Client: The target is a DUF3791 domain-containing protein from Bacteroidaceae: MDKQIRDIAYFISFCIEQYMNEKGIDENQVISIFSEHNILDYLNEHYEVLHTQSRQWLIAEIDEIINKSKKQ

The starting design is a 91-residue minibinder: LLREIKNLKIAAKALKVEIARMKTPRKKIKLYEIAIMALLIVVELYAQIDLEQAAVDDAEAERVMGEAEDFREEVRNNPELLRQYEEEANQ

The predicted pose of the binder on its target:
């Protein structure tokens, strides 16, 4: 079993849970938002740095990505 | 334990939706691997809690295993993804 892939899977599930709880949104909403803004690709690509950060830092980082990629 | 199962199932669904929007085979294959792993973990967790509710949890674990197999078949049916997958498996 690939431990790194397993850790990334748990990390992604953690980020989803924390973002849902912080924003008060349901699973369909978070799935739509994350897929639209490529959040899961970002979380995988930068896992080594991101998994060491606090929950609040992660939520703020995700919000920053979403805000920058929004259409006018 | 049930919260972890729920969150991992959401993660797999989110990965599937994001993968469908992607165009880069290398990035897709990595996200496929993560989605498959998330579902395999769910199967493991169902087995751990299933001391007194075996029939219900077994049916859901079978469905989740089927979903993981569907992802593997999607990779197998795409020559670009299959080659990238084989390269990673040989590491």
């Amino acid at each position: 079993m690939d431990k790194q892939i397993r850790d990334i899977a748990y990390f992604i599930s953690f980020c989803i849970e924390q973002y849902m709880n912080e924003k008060g949104i349901d699973e369909n909403q978070v799935i739509s938002i994350f897929s639209e803004h490529n959040i899961l690709d970002y979380l995988n690509e930068h896992y080594e740095v991101l998994h060491t950060q606090s929950r609040q830092w992660l939520i703020a980082e995700i919000d920053e990505i979403i805000n920058k990629s929004k259409k006018q | 334990l049930l919260r972890e199962i729920k969150n991992l199932k959401i993660a797999a669904k989110a990965l599937k939706v994001e993968i469908a929007r992607m165009k880069t085979p290398r990035k897709k294959i990595k996200l496929y691997e993560i989605a498959i792993m998330a579902l395999l973990i769910v199967v493991e967790l169902y087995a751990q809690i299933d001391l007194e509710q075996a029939a219900v949890d077994d049916a859901e674990a079978e469905r989740v295993m089927g979903e993981a197999e569907d992802f593997r078949e999607e990779v197998r049916n795409n020559p670009e993804l299959l080659r990238q997958y084989e390269e990673e498996a040989n590491q």

Where do they meet?

Consultant: The binder's first two helices cover a mostly helical site. Its hydrophobic part includes the target's Ile12, Ile16, Ile31 and Leu40, with the charged Arg6, Glu17, Glu27 and Asp41 nearby. Every structure and outcome here is computed, and no binding has been measured. Each round mutates the template, meaning the best design so far.

Client: The first round puts glutamine in place of Glu18, which touches the target's Ser35, Asn38 and Leu40 and hydrogen-bonds to the backbone of Leu40 and Asp41.

Consultant: That is predicted to be neutral, so the template stays. Glutamine keeps the packing and the bond to Leu40, suggesting that the charge is dispensable.

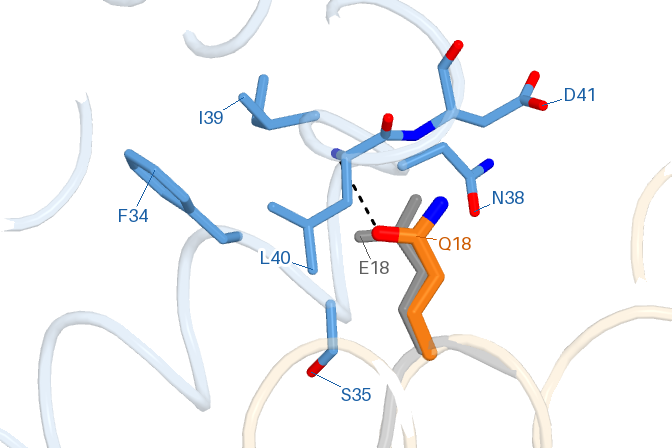
Glutamine in place of Glu18 near the target's Ser35, Asn38 and Leu40, with the old side chain gray, the new one orange and target residues blue. The close-ups each come from a single predicted structure, whose polar contacts are dashed; the text counts only contacts that most of the models share.

Client: What about tyrosine in place of Ala11, which rests against the target's Ser13?

Consultant: The calculation strongly disfavors it. Tyrosine reaches the target's Ala9, Ile12 and Asn44, but the pose shifts and binder Asn7 loses its hydrogen bond to Glu17. The ring probably needs too much room.

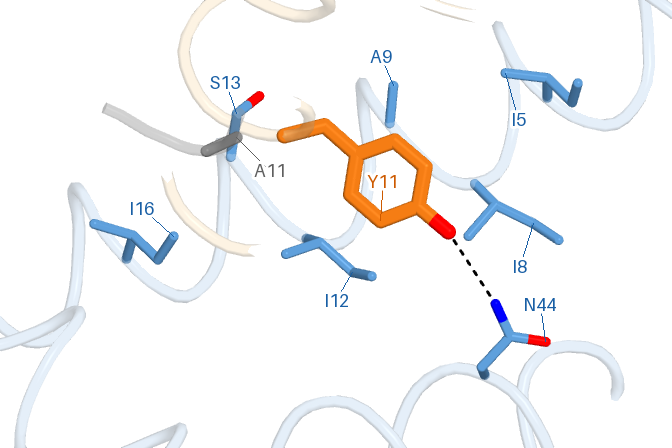
Tyrosine in place of Ala11, with the target's Ala9, Ile12, Ser13 and Asn44.

Client: And serine in place of Ala14, beside the target's Ile31?

Consultant: It is predicted to be highly deleterious, and the binder finds no reliable placement. A hydroxyl may be costly to bury among hydrophobic side chains.

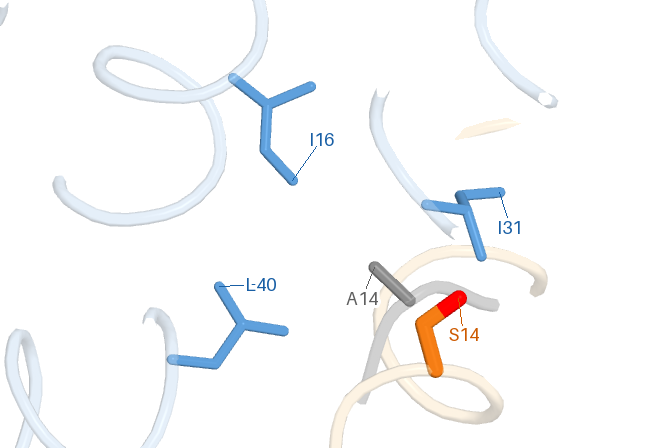
Serine in place of Ala14, overlaid on the template's pose near the target's Ile16, Ile31 and Leu40.

Client: Next come tyrosine in place of Leu8 and arginine in place of Ala11. Both original residues touch the target's Ser13, and the leucine also meets Tyr10.

Consultant: The pair is heavily disfavored, leaving the binding mode uncertain. Crowding at position 11 would fit the earlier tyrosine result, though either mutation could be responsible.

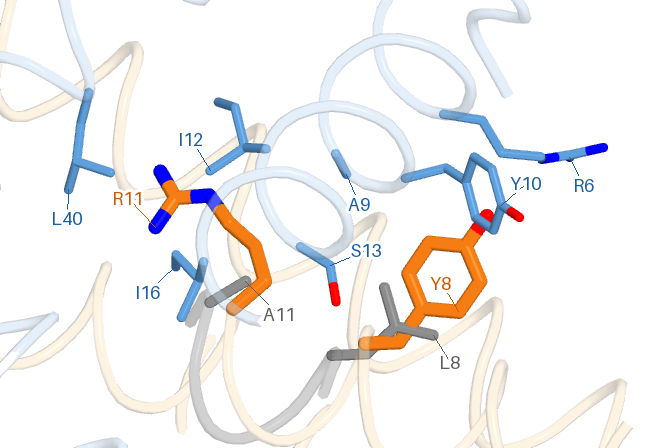
Tyrosine in place of Leu8 and arginine in place of Ala11, near the target's Tyr10 and Ser13.

Client: Suppose we take methionine in place of Ala14, next to the target's Ile31, and leucine in place of Ile41, which lies against its Arg6 and Tyr10?

Consultant: Together they are predicted to be deleterious. Leucine keeps both partners, and methionine adds the target's Ile16, Val30, Phe34 and Leu40, but binder Ala11, Val17 and Arg21 lose some packing. Methionine may nudge the helix, although its effect is not isolated.

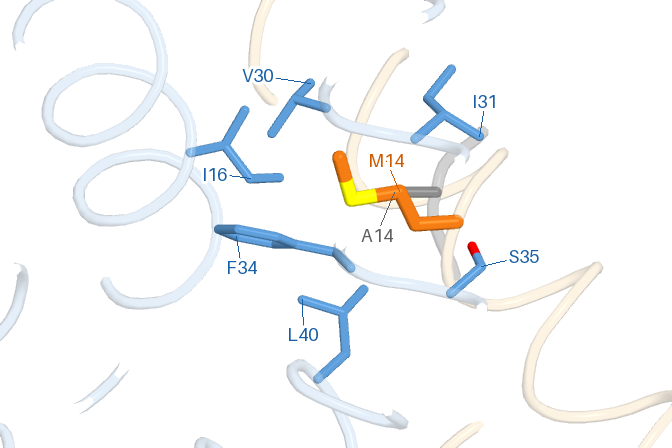
Methionine in place of Ala14, among the target's Ile16, Val30, Ile31, Phe34 and Leu40.

Client: How about aspartate in place of Glu33 and glycine in place of Ile34? The glutamate grazes the target's Ile5, while the isoleucine contacts its Ile8, Ala9, Ile12 and Asn44.

Consultant: The predicted effect is neutral. Aspartate still grazes Ile5, and glycine only brushes Ala9. Binder Leu15 now reaches Ile12 and Met37 reaches Ala9, perhaps compensating.

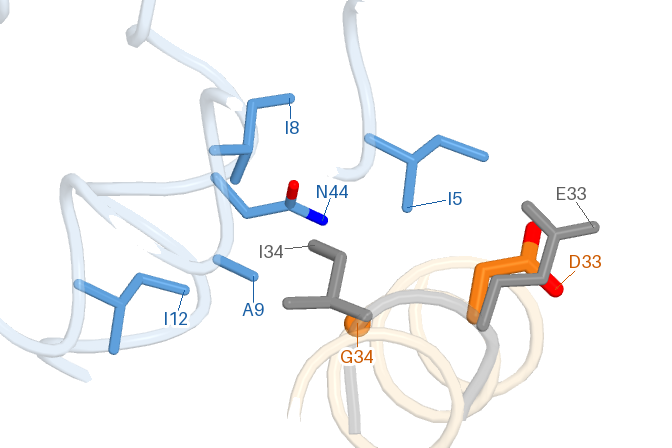
Aspartate in place of Glu33 and glycine in place of Ile34, near the target's Ile5, Ala9 and Ile12.

Client: Now consider lysine in place of Glu18, with its bonds to the target's backbone, and phenylalanine in place of Met37, which covers the target's Met1, Ile5 and Arg6.

Consultant: The calculation disfavors this by a wide margin. Lysine pairs with the target's Asp41 and bonds to Asn38, but the backbone bonds vanish, as does binder Arg21's hold on Ser35. Phenylalanine touches the target's Asp2 and Ile5. The new salt bridge apparently cannot offset the losses, whichever mutation matters more.

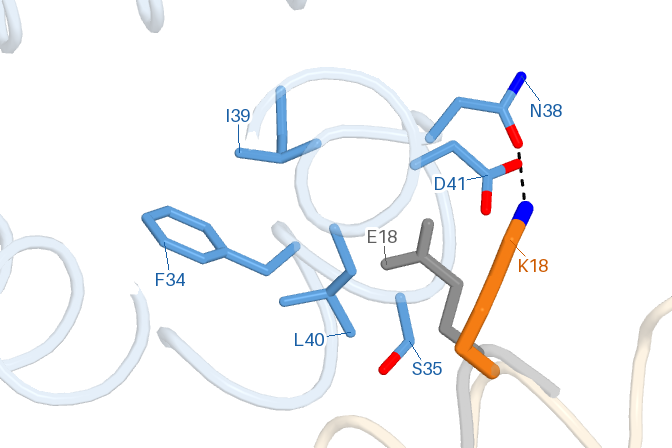
Lysine in place of Glu18, with the target's Ser35, Asn38, Leu40 and Asp41.

Client: What of alanine in place of Leu31, which touches the target's Asp41 and Asn44, with valine in place of Ala38, which skims its Ala9?

Consultant: That is predicted to be strongly deleterious. Position 31 loses steady contact, while valine presses against Ala9. A cavity at one position or crowding at the other could explain it.

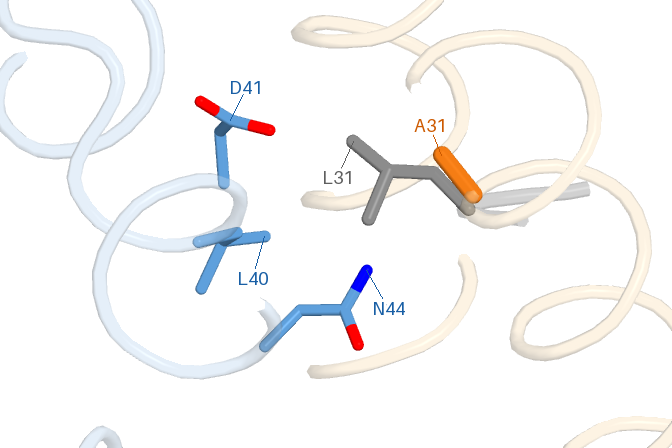
Alanine in place of Leu31, near the target's Leu40, Asp41 and Asn44.

Client: And isoleucine in place of Ala14, again facing the target's Ile31?

Consultant: It comes out neutral in the prediction. Isoleucine adds the target's Ile16, Phe34, Ser35 and Leu40, while binder Asn7, Leu8 and Ala11 each lose an interaction. The pocket seems to accept hydrophobic bulk at a cost elsewhere.

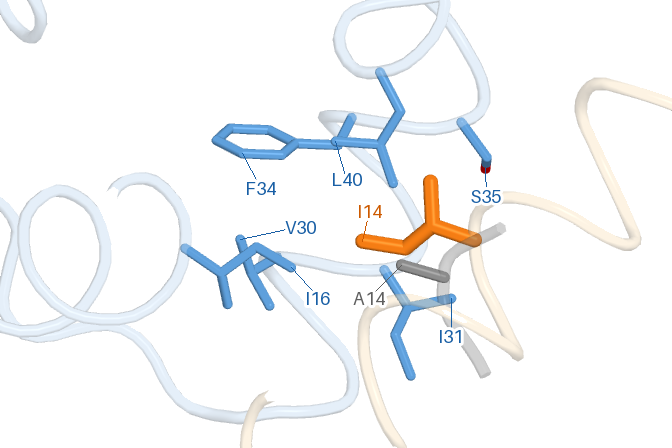
Isoleucine in place of Ala14, among the target's Ile16, Ile31, Phe34 and Leu40.

Client: Does methionine in place of Leu15, which sits on the target's Leu40, change anything?

Consultant: It is predicted to be neutral. Methionine keeps Leu40 and adds the target's Ile12, while binder Leu31 loses its contacts. Either hydrophobic side chain appears adequate.

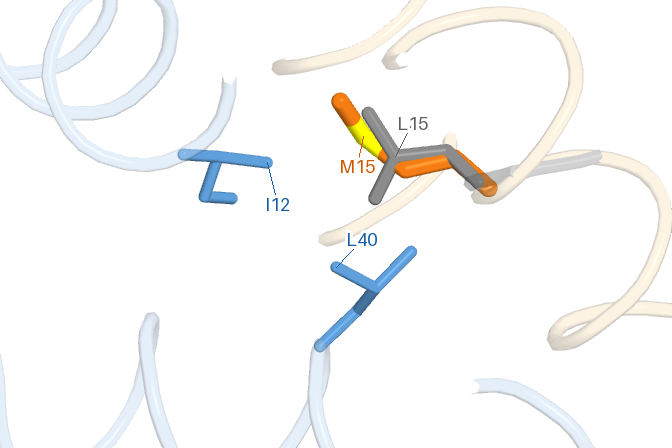
Methionine in place of Leu15, beside the target's Ile12 and Leu40.

Client: What about alanine in place of Leu8, which spans the target's Tyr10 and Ser13?

Consultant: The calculation plainly disfavors it. Alanine scarcely reaches Ser13 and misses Tyr10, so leucine's hydrophobic reach probably matters.

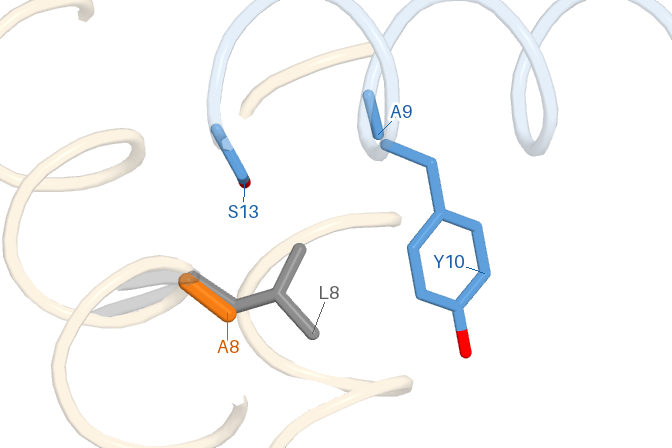
Alanine in place of Leu8, near the target's Tyr10 and Ser13.

Client: Take tyrosine in place of Glu18, bonded to the target's backbone, plus aspartate in place of Ile41, against the target's Arg6 and Tyr10.

Consultant: These are predicted to be severely deleterious. Tyrosine bonds to the target's Asn38 but gives up the backbone bonds. Aspartate forms a salt bridge with Arg6 but leaves Tyr10, and binder Asn7 loses the target's Glu17. Any of these losses may contribute.

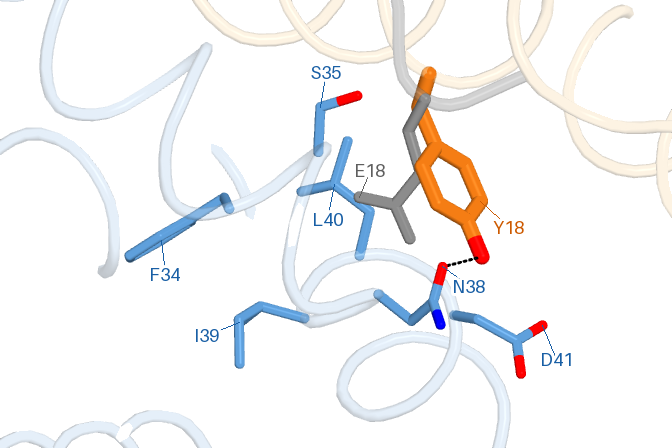
Tyrosine in place of Glu18, with the target's Ser35, Asn38, Leu40 and Asp41.

Client: And valine in place of Ile41, at that same Arg6 and Tyr10 patch?

Consultant: The calculation is neutral on it. Valine keeps both contacts, so a smaller branched side chain seems sufficient.

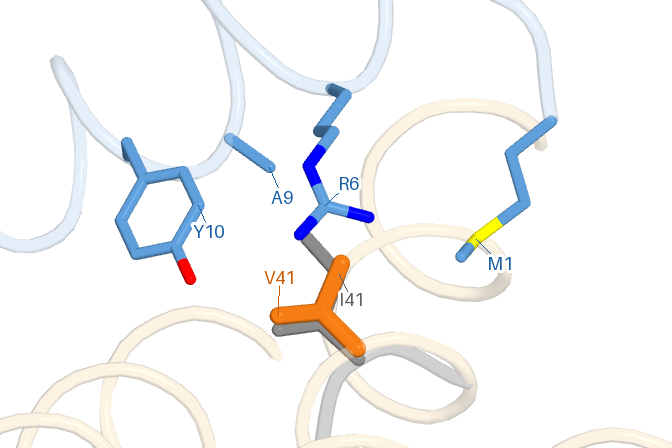
Valine in place of Ile41, beside the target's Arg6 and Tyr10.

Client: What happens with proline in place of Leu51 and leucine in place of Glu62? Both sit in the binder's third helix, without steady target contact.

Consultant: The pair is predicted to be beneficial and enters the template. Neither new residue engages the target, and binder Leu31 loses its contacts, so the interface does not explain the gain. An effect on the binder's own fold is possible.

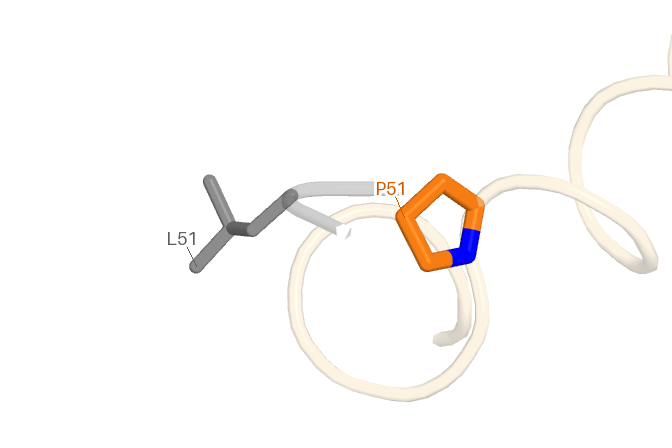
Proline in place of Leu51, with the earlier binder overlaid on the variant's pose and no target residue nearby.

Client: And proline in place of Leu1, at the binder's tip, also without steady target contact?

Consultant: It is favored by the calculation and carried forward. Proline makes no lasting contact either, so the reason is unclear, though it may suit the start of a helix.

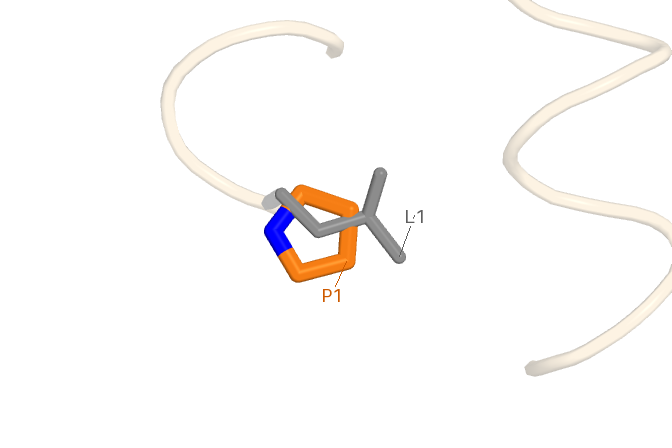
Proline in place of Leu1, with no target residue close enough to draw.

Client: Then there is aspartate in place of Asn7, which hydrogen-bonds to the target's Glu17, with serine in place of Lys27, which forms salt bridges to its Asp41 and Glu45.

Consultant: That is predicted to be neutral and is not kept. Aspartate puts like charges together at Glu17, serine hydrogen-bonds to Asp41, and binder Ile10 loses packing. New contacts from binder Glu4, Glu18 and Leu31 may compensate.

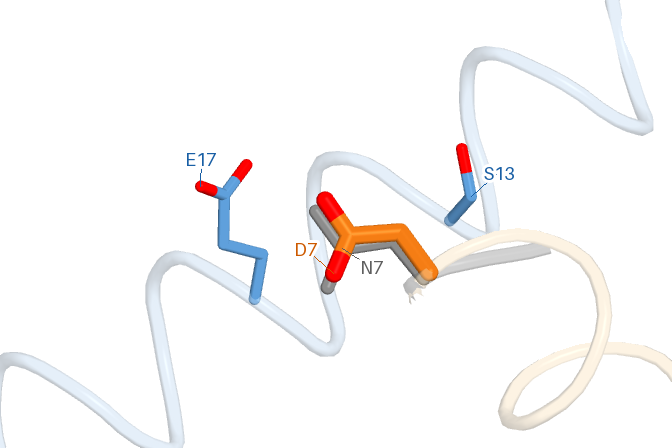
Aspartate in place of Asn7, near the target's Ser13 and Glu17.

Client: Which design is best overall?

Consultant: The one carrying Pro1, Pro51 and Leu62, which the calculation favors far above the start, with a confidently modelled interface: PLREIKNLKIAAKALKVEIARMKTPRKKIKLYEIAIMALLIVVELYAQIDPEQAAVDDAEALRVMGEAEDFREEVRNNPELLRQYEEEANQ

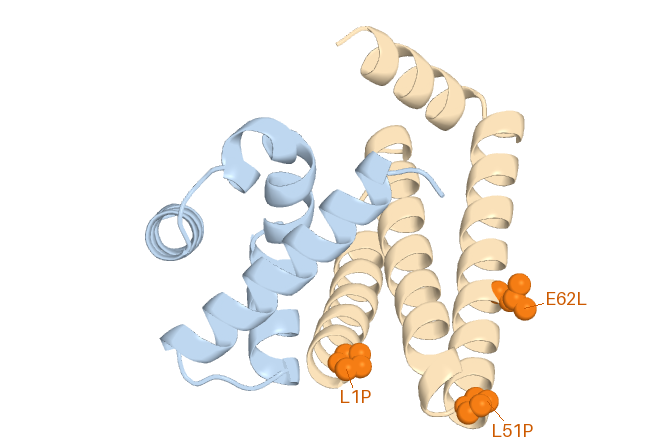
The final complex, with the target pale blue, the binder pale orange and the mutated side chains as orange spheres.

Client: So what does this target want from a binder?

Consultant: The predictions favor keeping the starting interface, since the gains all arise away from it. On the binder's first helix, that means leucine at 8 against the target's Tyr10, a small residue at 11, alanine or isoleucine at 14, and leucine or methionine at 15. Position 18 suits glutamate or glutamine, which can bond to the target's Leu40 backbone. On the second helix, isoleucine or valine at 41 covers the target's Arg6 and Tyr10, while position 34 looks tolerant. Binder Arg3, Lys13 and Glu44 supply modelled salt bridges, though their importance is untested.

The predictions disfavor tyrosine at binder position 11, serine at 14 and alanine at 8. Lysine or tyrosine at 18, aspartate at 41 and alanine at 31 are also suspect, but each appears only alongside another mutation. Extra contacts or a new salt bridge do not by themselves ensure better predicted binding.